# Reshaping a helical minibinder for a Thiothrix mobilization protein

The starting design is a 75-residue minibinder whose two helices lie against a helical surface of a plasmid mobilization protein from Thiothrix. The target sequence may cover just one domain of that protein.

Target: MGSETRKKTRIVRTRVTPQEWQVIEALADTCSLSVPEFMRQMALGHTPKSTLDEQAILEMAKVNGDMGRIVGVLKLWLSTDQKNTEAFNYNIPNLVSEIRVLKDALRKVLERL

Starting binder: KKKLKKIIRKLRKISAKIFDTFESFLKELKKASKAKTSESKKKQLKLLQKALKKFSKFFKKFFKLFKKLYKEFKQ

Computed backbone of the complex, before any changes:
């Protein structure tokens, strides 16, 4: 009898990077949701209500997440200075392109304010 | 509200710093890709690391101000 009243019976787990965590936590907070509930709603295709401009907040969250990923890759490369820097040089055109995309995205968010 | 306009002004100020750090970071990234000697590579890597810290610092400030804007709008 008692155990049958619980509606959510399964737990889903995943790992995120520290940079991803910062973005997810900030978005959940903006929507006044716990991180697990925010992730559940997003996975189900729901768009939790944001109080400012949901698109602007999502754009900023994406910019912050992408910046964190780029910073993380570069920090790892710099911490292994005896490693092959040629692999890093091979990826530089992609990094330049991604940073320019981030700059443009930030400009668009500011225009919506 | 006056408070919202002040926060938006702060956001615009910090965004100008972020745009400058994007350009500075891109310049250092391109220099690092062209460095040919071991000494030159080490120098460019240190400058790139400094730019990365600045990049991350200003962007974190911007996102925190954006969250503050939300709280003030709800008051």

All structures and effects on binding described here are computed predictions, not measurements.

On the binder's first helix, F19, F22, F25 and L26 cover a largely hydrophobic strip that includes target V96, I99, L106 and L110, while binder E23 forms a salt bridge with target K103. On its second helix, L52, F55, F59, F62 and F66 follow the target from L74 back to I57.

Each design makes substitutions in the best binder so far, called the baseline, and is compared with it.

## Design 1: F55->Q + K60->A

I'd call F55->Q + K60->A a predicted loser for binding the target. Binder F55 rests on target M67 and V71, whereas binder K60 has no stable partner. The variant cannot be placed reliably. Putting a polar amide against a greasy patch is a plausible cause, though the two substitutions are not separated.

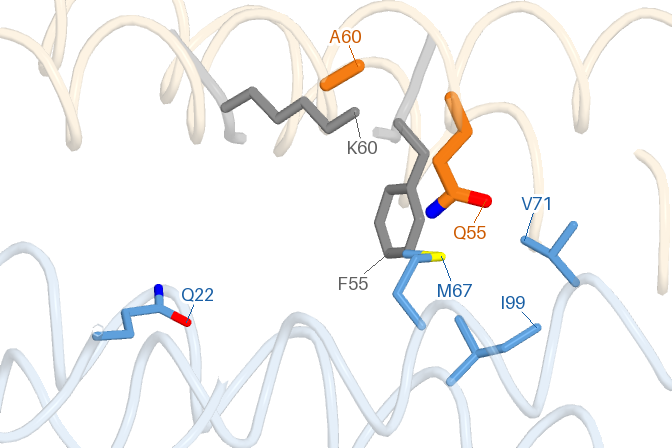
F55->Q + K60->A near target M67 and V71, with old side chains gray, new ones orange and target residues blue. These views use one predicted model apiece and draw its polar contacts as dashes; the text goes by what most predictions agree on, which may be fewer bonds.

## Design 2: F62->V

Variant F62->V behaves as a compromised binder in the prediction. The original ring touches target M60 and L106, and with valine the binder has no dependable placement. This is a lone substitution, so hydrophobicity by itself seems insufficient here: a short, branched side chain probably cannot span the same space.

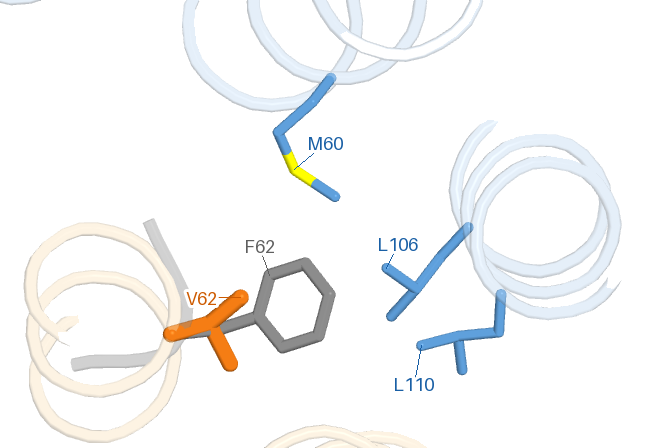
F62->V near target M60, L106 and L110, with the variant overlaid on the earlier pose.

## Design 3: F59->Q

The complex with the binder bearing F59->Q is predicted to be tighter than the baseline complex. Binder F59 lies against target N64 and M67; glutamine keeps the M67 contact, and the pose shifts. Binder R12, I18 and F62 pick up target L110, M67 and N64 respectively, while binder F19 and F22 lose some contacts. A flexible, polar side chain may suit the neighborhood of target N64 better and let the helices resettle. This becomes the baseline.

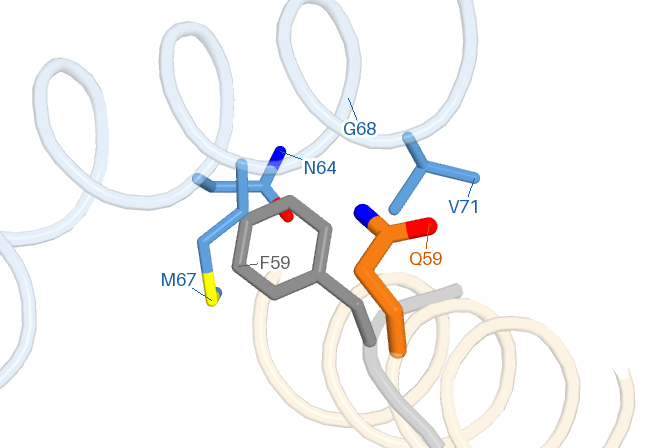
F59->Q near target N64, M67 and G68, with the old binder overlaid on the new pose.

## Design 4: L29->I + K74->F

L29->I + K74->F versus the baseline is a tie in predicted binding. Binder I29 keeps target I92 but loses F88. Binder F74 trades a salt bridge to target D29 for contact with target E54 and I57, and binder Y70 loses its hydrogen bond to that aspartate. New packing may offset the lost interactions. The baseline stays.

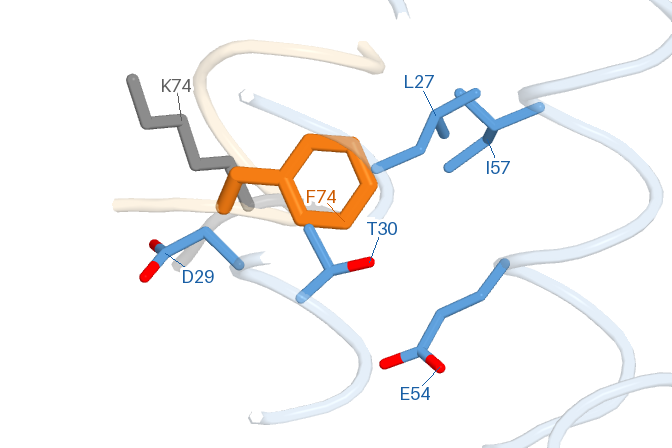
K74->F near target D29, E54 and I57.

## Design 5: F19->Y + L48->A

I'd expect F19->Y + L48->A to be a loser for binding. In the baseline, binder F19 meets target K103 and L106, and binder L48 meets target L78. The variant's position is uncertain. Tyrosine adds a hydroxyl that needs accommodating and alanine removes hydrophobic bulk, so either could be responsible.

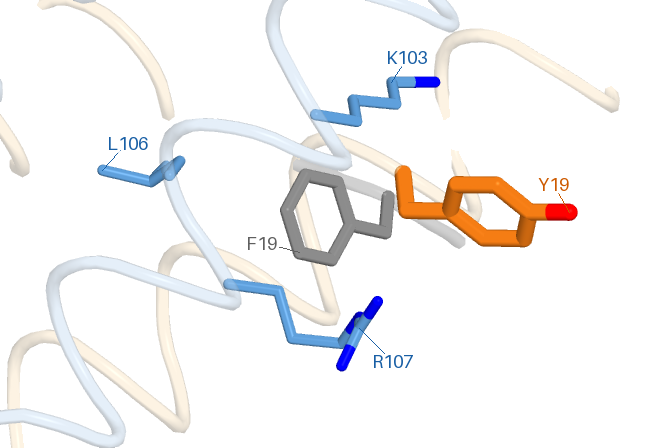
F19->Y near target K103, L106 and R107.

## Design 6: F62->Y + F73->Y

Variant F62->Y + F73->Y is modelled as equivalent to the baseline. Binder Y62 retains the ring's contacts with target M60, N64, M67 and L106 and adds a hydrogen bond to the M60 backbone. Binder Y73 keeps target D53 and I57 but loses E54. Elsewhere, binder Q59 gains a hydrogen bond to the target N64 backbone, while binder K74 loses its salt bridge. Extra hydrogen bonds need not yield a net gain, and neither substitution is kept.

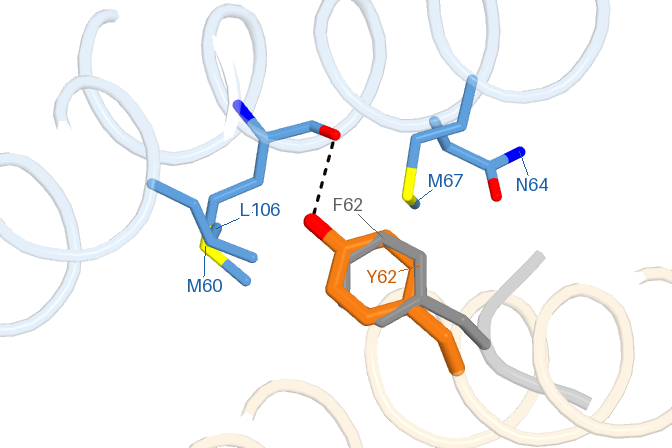
F62->Y near target M60, N64, M67 and L106.

## Design 7: S56->A + F62->Y

With S56->A + F62->Y, the computed complex is likely tighter than the baseline's. Binder Y62 again bonds to the target M60 backbone. Position 56 only grazes target V71 before and after, but alanine favors helices and suits a nonpolar neighbor. Binder S15 and I18 gain contacts with target L110 and L106. Since the tyrosine also appears in a tie, it cannot take sole credit. Both substitutions enter the baseline.

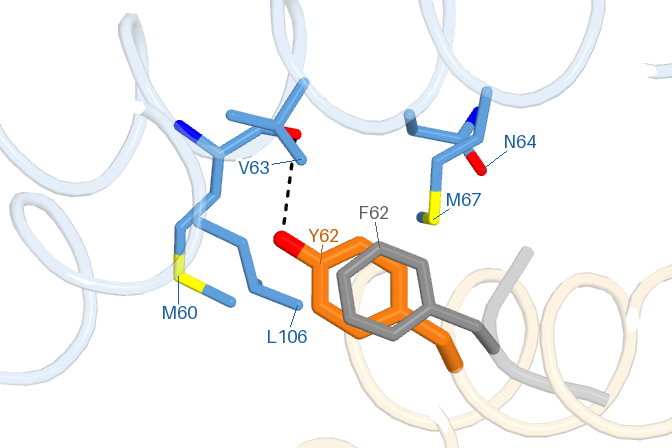
F62->Y near target M60, V63, N64 and M67.

## Design 8: F25->R + Q59->S

F25->R + Q59->S versus the baseline gives a large predicted advantage to the baseline. Binder F25 sits against target L74 and I99, and binder Q59 now hydrogen-bonds to target N64 while touching M67. No trustworthy arrangement emerges for the variant. Arginine brings charge to a hydrophobic site, and serine may be too short to replace glutamine; both could contribute.

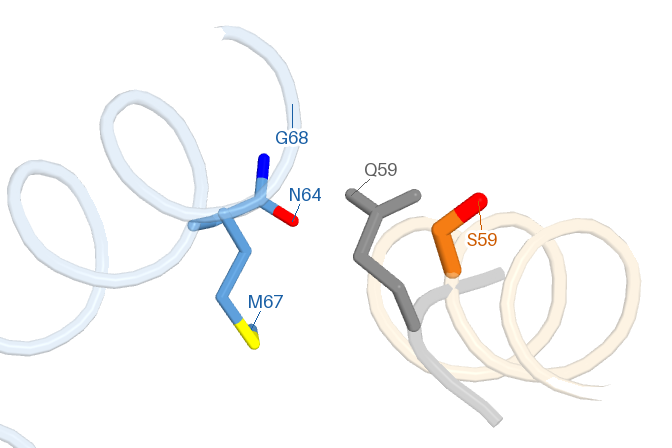
Q59->S near target N64, M67 and G68, with the variant overlaid on the earlier pose.

## Design 9: D20->K + F73->Y

I'd call D20->K + F73->Y neutral for predicted binding. Binder position 20 has no lasting target contact with either charge. At binder position 73, contacts with target D53, E54 and I57 give way to a light brush with T51 and D53. Tyrosine here has now appeared in two ties, suggesting a tolerant edge of the interface. The baseline is unchanged.

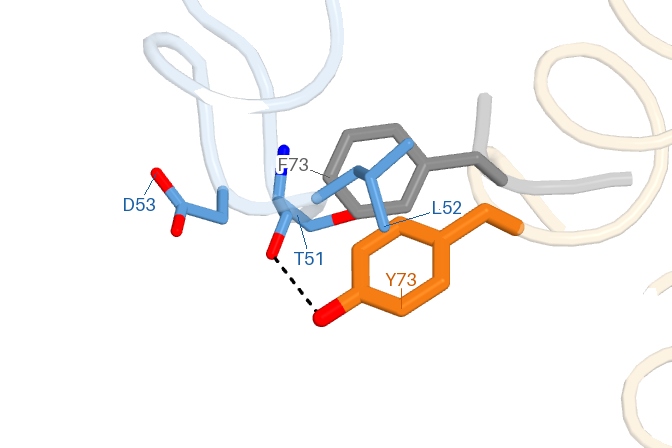
F73->Y near target T51, L52 and D53, with the old binder overlaid on the new pose.

## Design 10: R12->L + L26->W

Variant R12->L + L26->W is predicted to be a severely compromised binder. Binder R12 hydrogen-bonds to the backbone of target L110 and L113, which a leucine side chain cannot do. Binder L26 fits against target V96, I99 and R100, where tryptophan may be too bulky. The variant has no reliable pose to help distinguish these explanations.

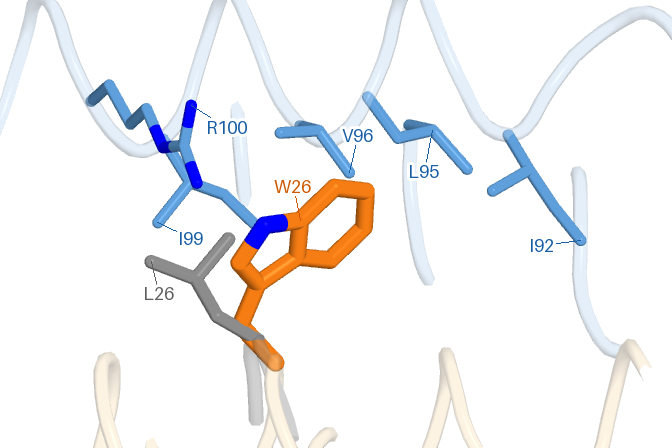
L26->W near target V96, I99 and R100, with the variant overlaid on the earlier pose.

## Design 11: I8->W + E23->M

The complex bearing I8->W + E23->M is expected to be much looser than the baseline complex. Binder I8 touches target L113, and binder E23 pairs with target K103. Methionine cannot make that salt bridge, and tryptophan may crowd the end of the target helix. These remain guesses, since the variant cannot be positioned with confidence.

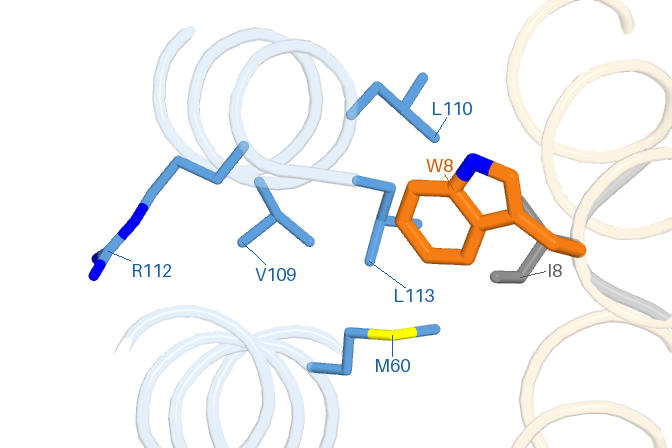
I8->W near target V109, L110 and L113, with the variant overlaid on the earlier pose.

## Design 12: E23->D + L26->I

E23->D + L26->I versus the baseline gives the predicted advantage to the variant. Binder D23 preserves the salt bridge to target K103, and binder I26 preserves contact with target V96, I99 and R100. Binder F22 gains target M67, and binder K30 reaches target V96, though it also approaches the like-charged R100. The contacts do not clearly explain the gain; similar chemistry in slightly different shapes may simply fit better. Both substitutions are carried forward.

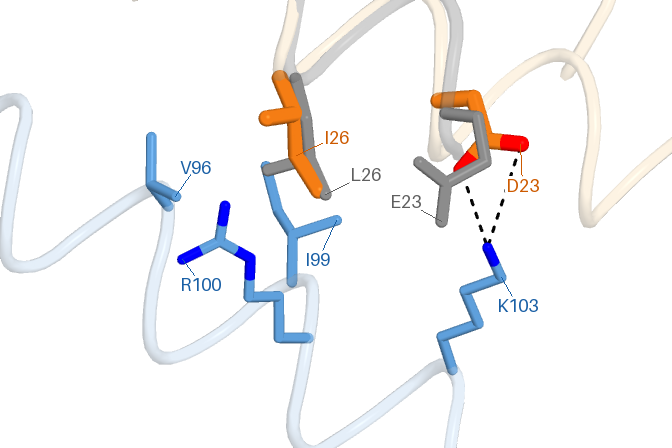
E23->D + L26->I near target V96, I99, R100 and K103, with the old binder overlaid on the new pose.

## Design 13: F19->Y + F63->G

I'd call F19->Y + F63->G a predicted winner for binding. Binder Y19 keeps target K103, R107 and L110 but gives up L106, which binder F22 picks up. Position 63 only skims target N64 with either residue. Tyrosine's polar tip may suit its charged neighbors, or removing the ring at 63 may ease the fit. The pair becomes the baseline. With tyrosine tolerated here, L48->A looks the likelier culprit in design 5, although the background differs.

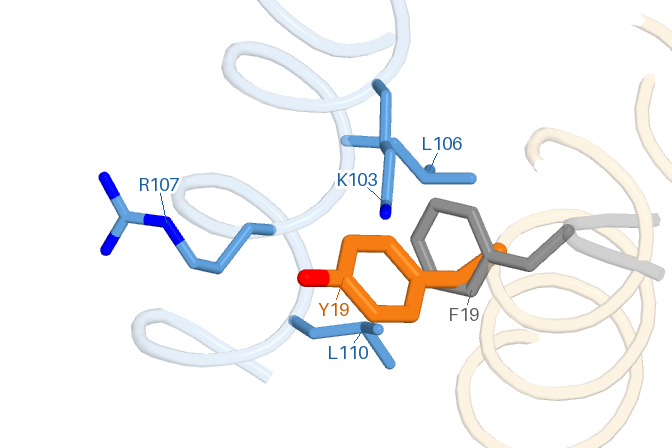
F19->Y near target K103, L106, R107 and L110.

## Design 14: E28->A + Q59->H

Variant E28->A + Q59->H behaves like the baseline in the prediction. Binder position 28 has no consistent partner before or after. Binder H59 reproduces glutamine's hydrogen bond to target N64 and its contacts with M67 and G68, adding a bond to the N64 backbone. Histidine seems able to fill the same polar role, but the baseline stays.

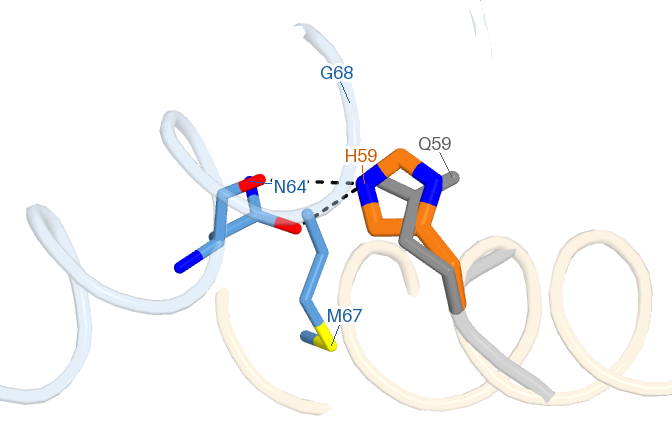
Q59->H near target N64, M67 and G68, with the old binder overlaid on the new pose.

## Design 15: F25->M + Q59->H

The modelled complex with F25->M + Q59->H is likely no different in strength from the baseline's. Binder H59 again bonds to target N64. Binder M25 only brushes target I70 and L74, where phenylalanine sits against L74 and I99. Meanwhile binder L29, L45 and L48 gain target W77, and binder A32 and L48 lose target F88. This rearrangement may compensate for the missing ring. Neither substitution is retained.

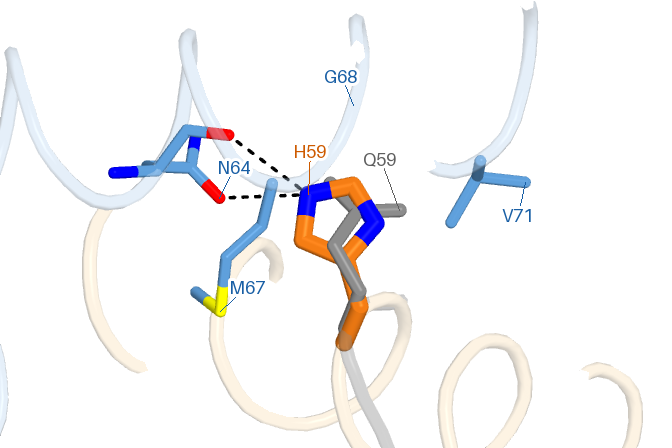
Q59->H near target N64, M67, G68 and V71, with the old binder overlaid on the new pose.

## Design 16: K30->L

K30->L versus the baseline is a draw in computed binding. Leucine keeps the contact with target V96 and removes a positive charge near target R100. That repulsion may be weak, or its relief may be offset as binder A32 and L48 lose target F88. The baseline keeps lysine.

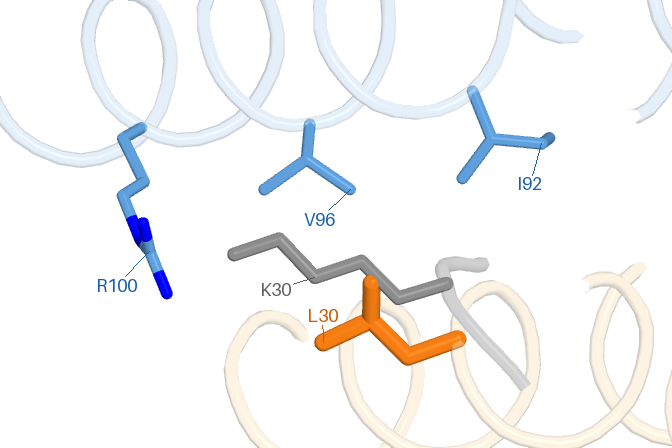
K30->L near target I92, V96 and R100.

## Design 17: F22->S + Y62->R

I'd call F22->S + Y62->R a heavy loser for predicted binding. Binder F22 nestles among target I99, L102, K103 and L106, whereas serine hardly reaches I99 and K103. Binder R62 touches target N64 and L106 but loses M67 and the hydrogen bond to the M60 backbone. Removing both rings probably hollows out the interface, though their shares are unknown. The baseline stands.

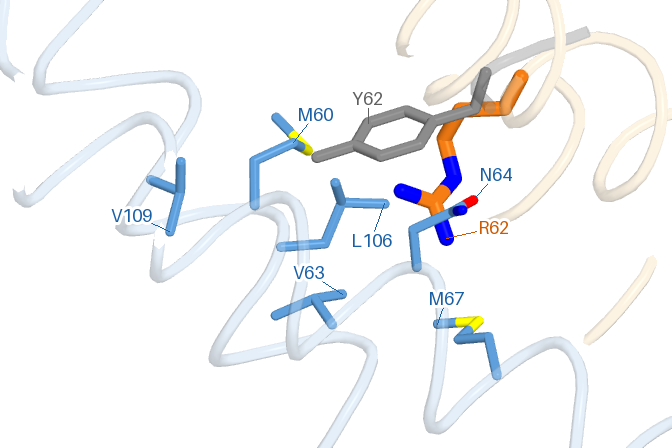
Y62->R near target M60, N64, M67 and L106.

## The final design

Design 13 is the best overall, with a confidently modelled interface and far better predicted binding than the start. It carries F19->Y + E23->D + L26->I + S56->A + F59->Q + F62->Y + F63->G.

Final binder: KKKLKKIIRKLRKISAKIYDTFDSFIKELKKASKAKTSESKKKQLKLLQKALKKFAKFQKKYGKLFKKLYKEFKQ

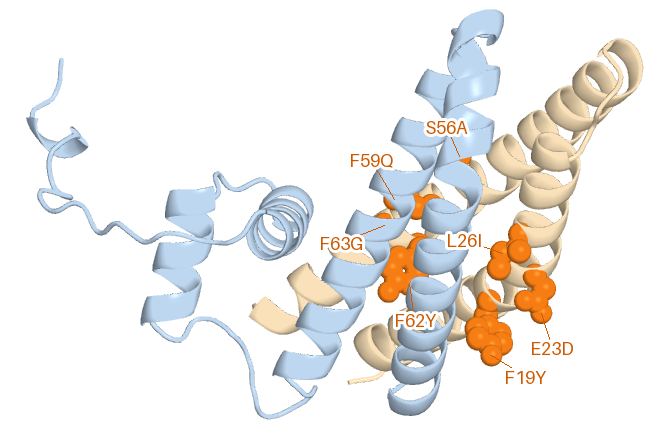
The whole final complex, with the target pale blue, the binder pale orange and side chains that differ from the start as orange spheres.

## What this target wants

The predictions favor a hydrophobic core with well-placed polar partners. On the binder's first helix, that means an aromatic at 19 beside target K103 and L110, phenylalanine at 22 against target I99 and L106, a nonpolar residue at 25, and a medium aliphatic at 26 against target V96. An acid at 23 pairs with target K103, and arginine at 12 bonds to the target's terminal backbone.

On the second helix, they favor keeping binder L48, L52 and F55 along target L78, V71 and M67, and binder F66 against target I57 and M60. Position 59 suits glutamine or histidine, which can hydrogen-bond to target N64. Position 62 suits an aromatic ring, with tyrosine also reaching the target M60 backbone. Small residues at 56 and 63 accompany gains, while binder positions 20, 28, 30 and 73 appear tolerant.

The clearest thing to avoid is shrinking binder position 62 to valine. Evidence from paired substitutions also argues, less firmly, against polar or charged replacements for the rings at 22, 25 and 55, arginine at 62, alanine at 48, serine at 59, tryptophan at 8 or 26, and losing the polar partners at 12 and 23.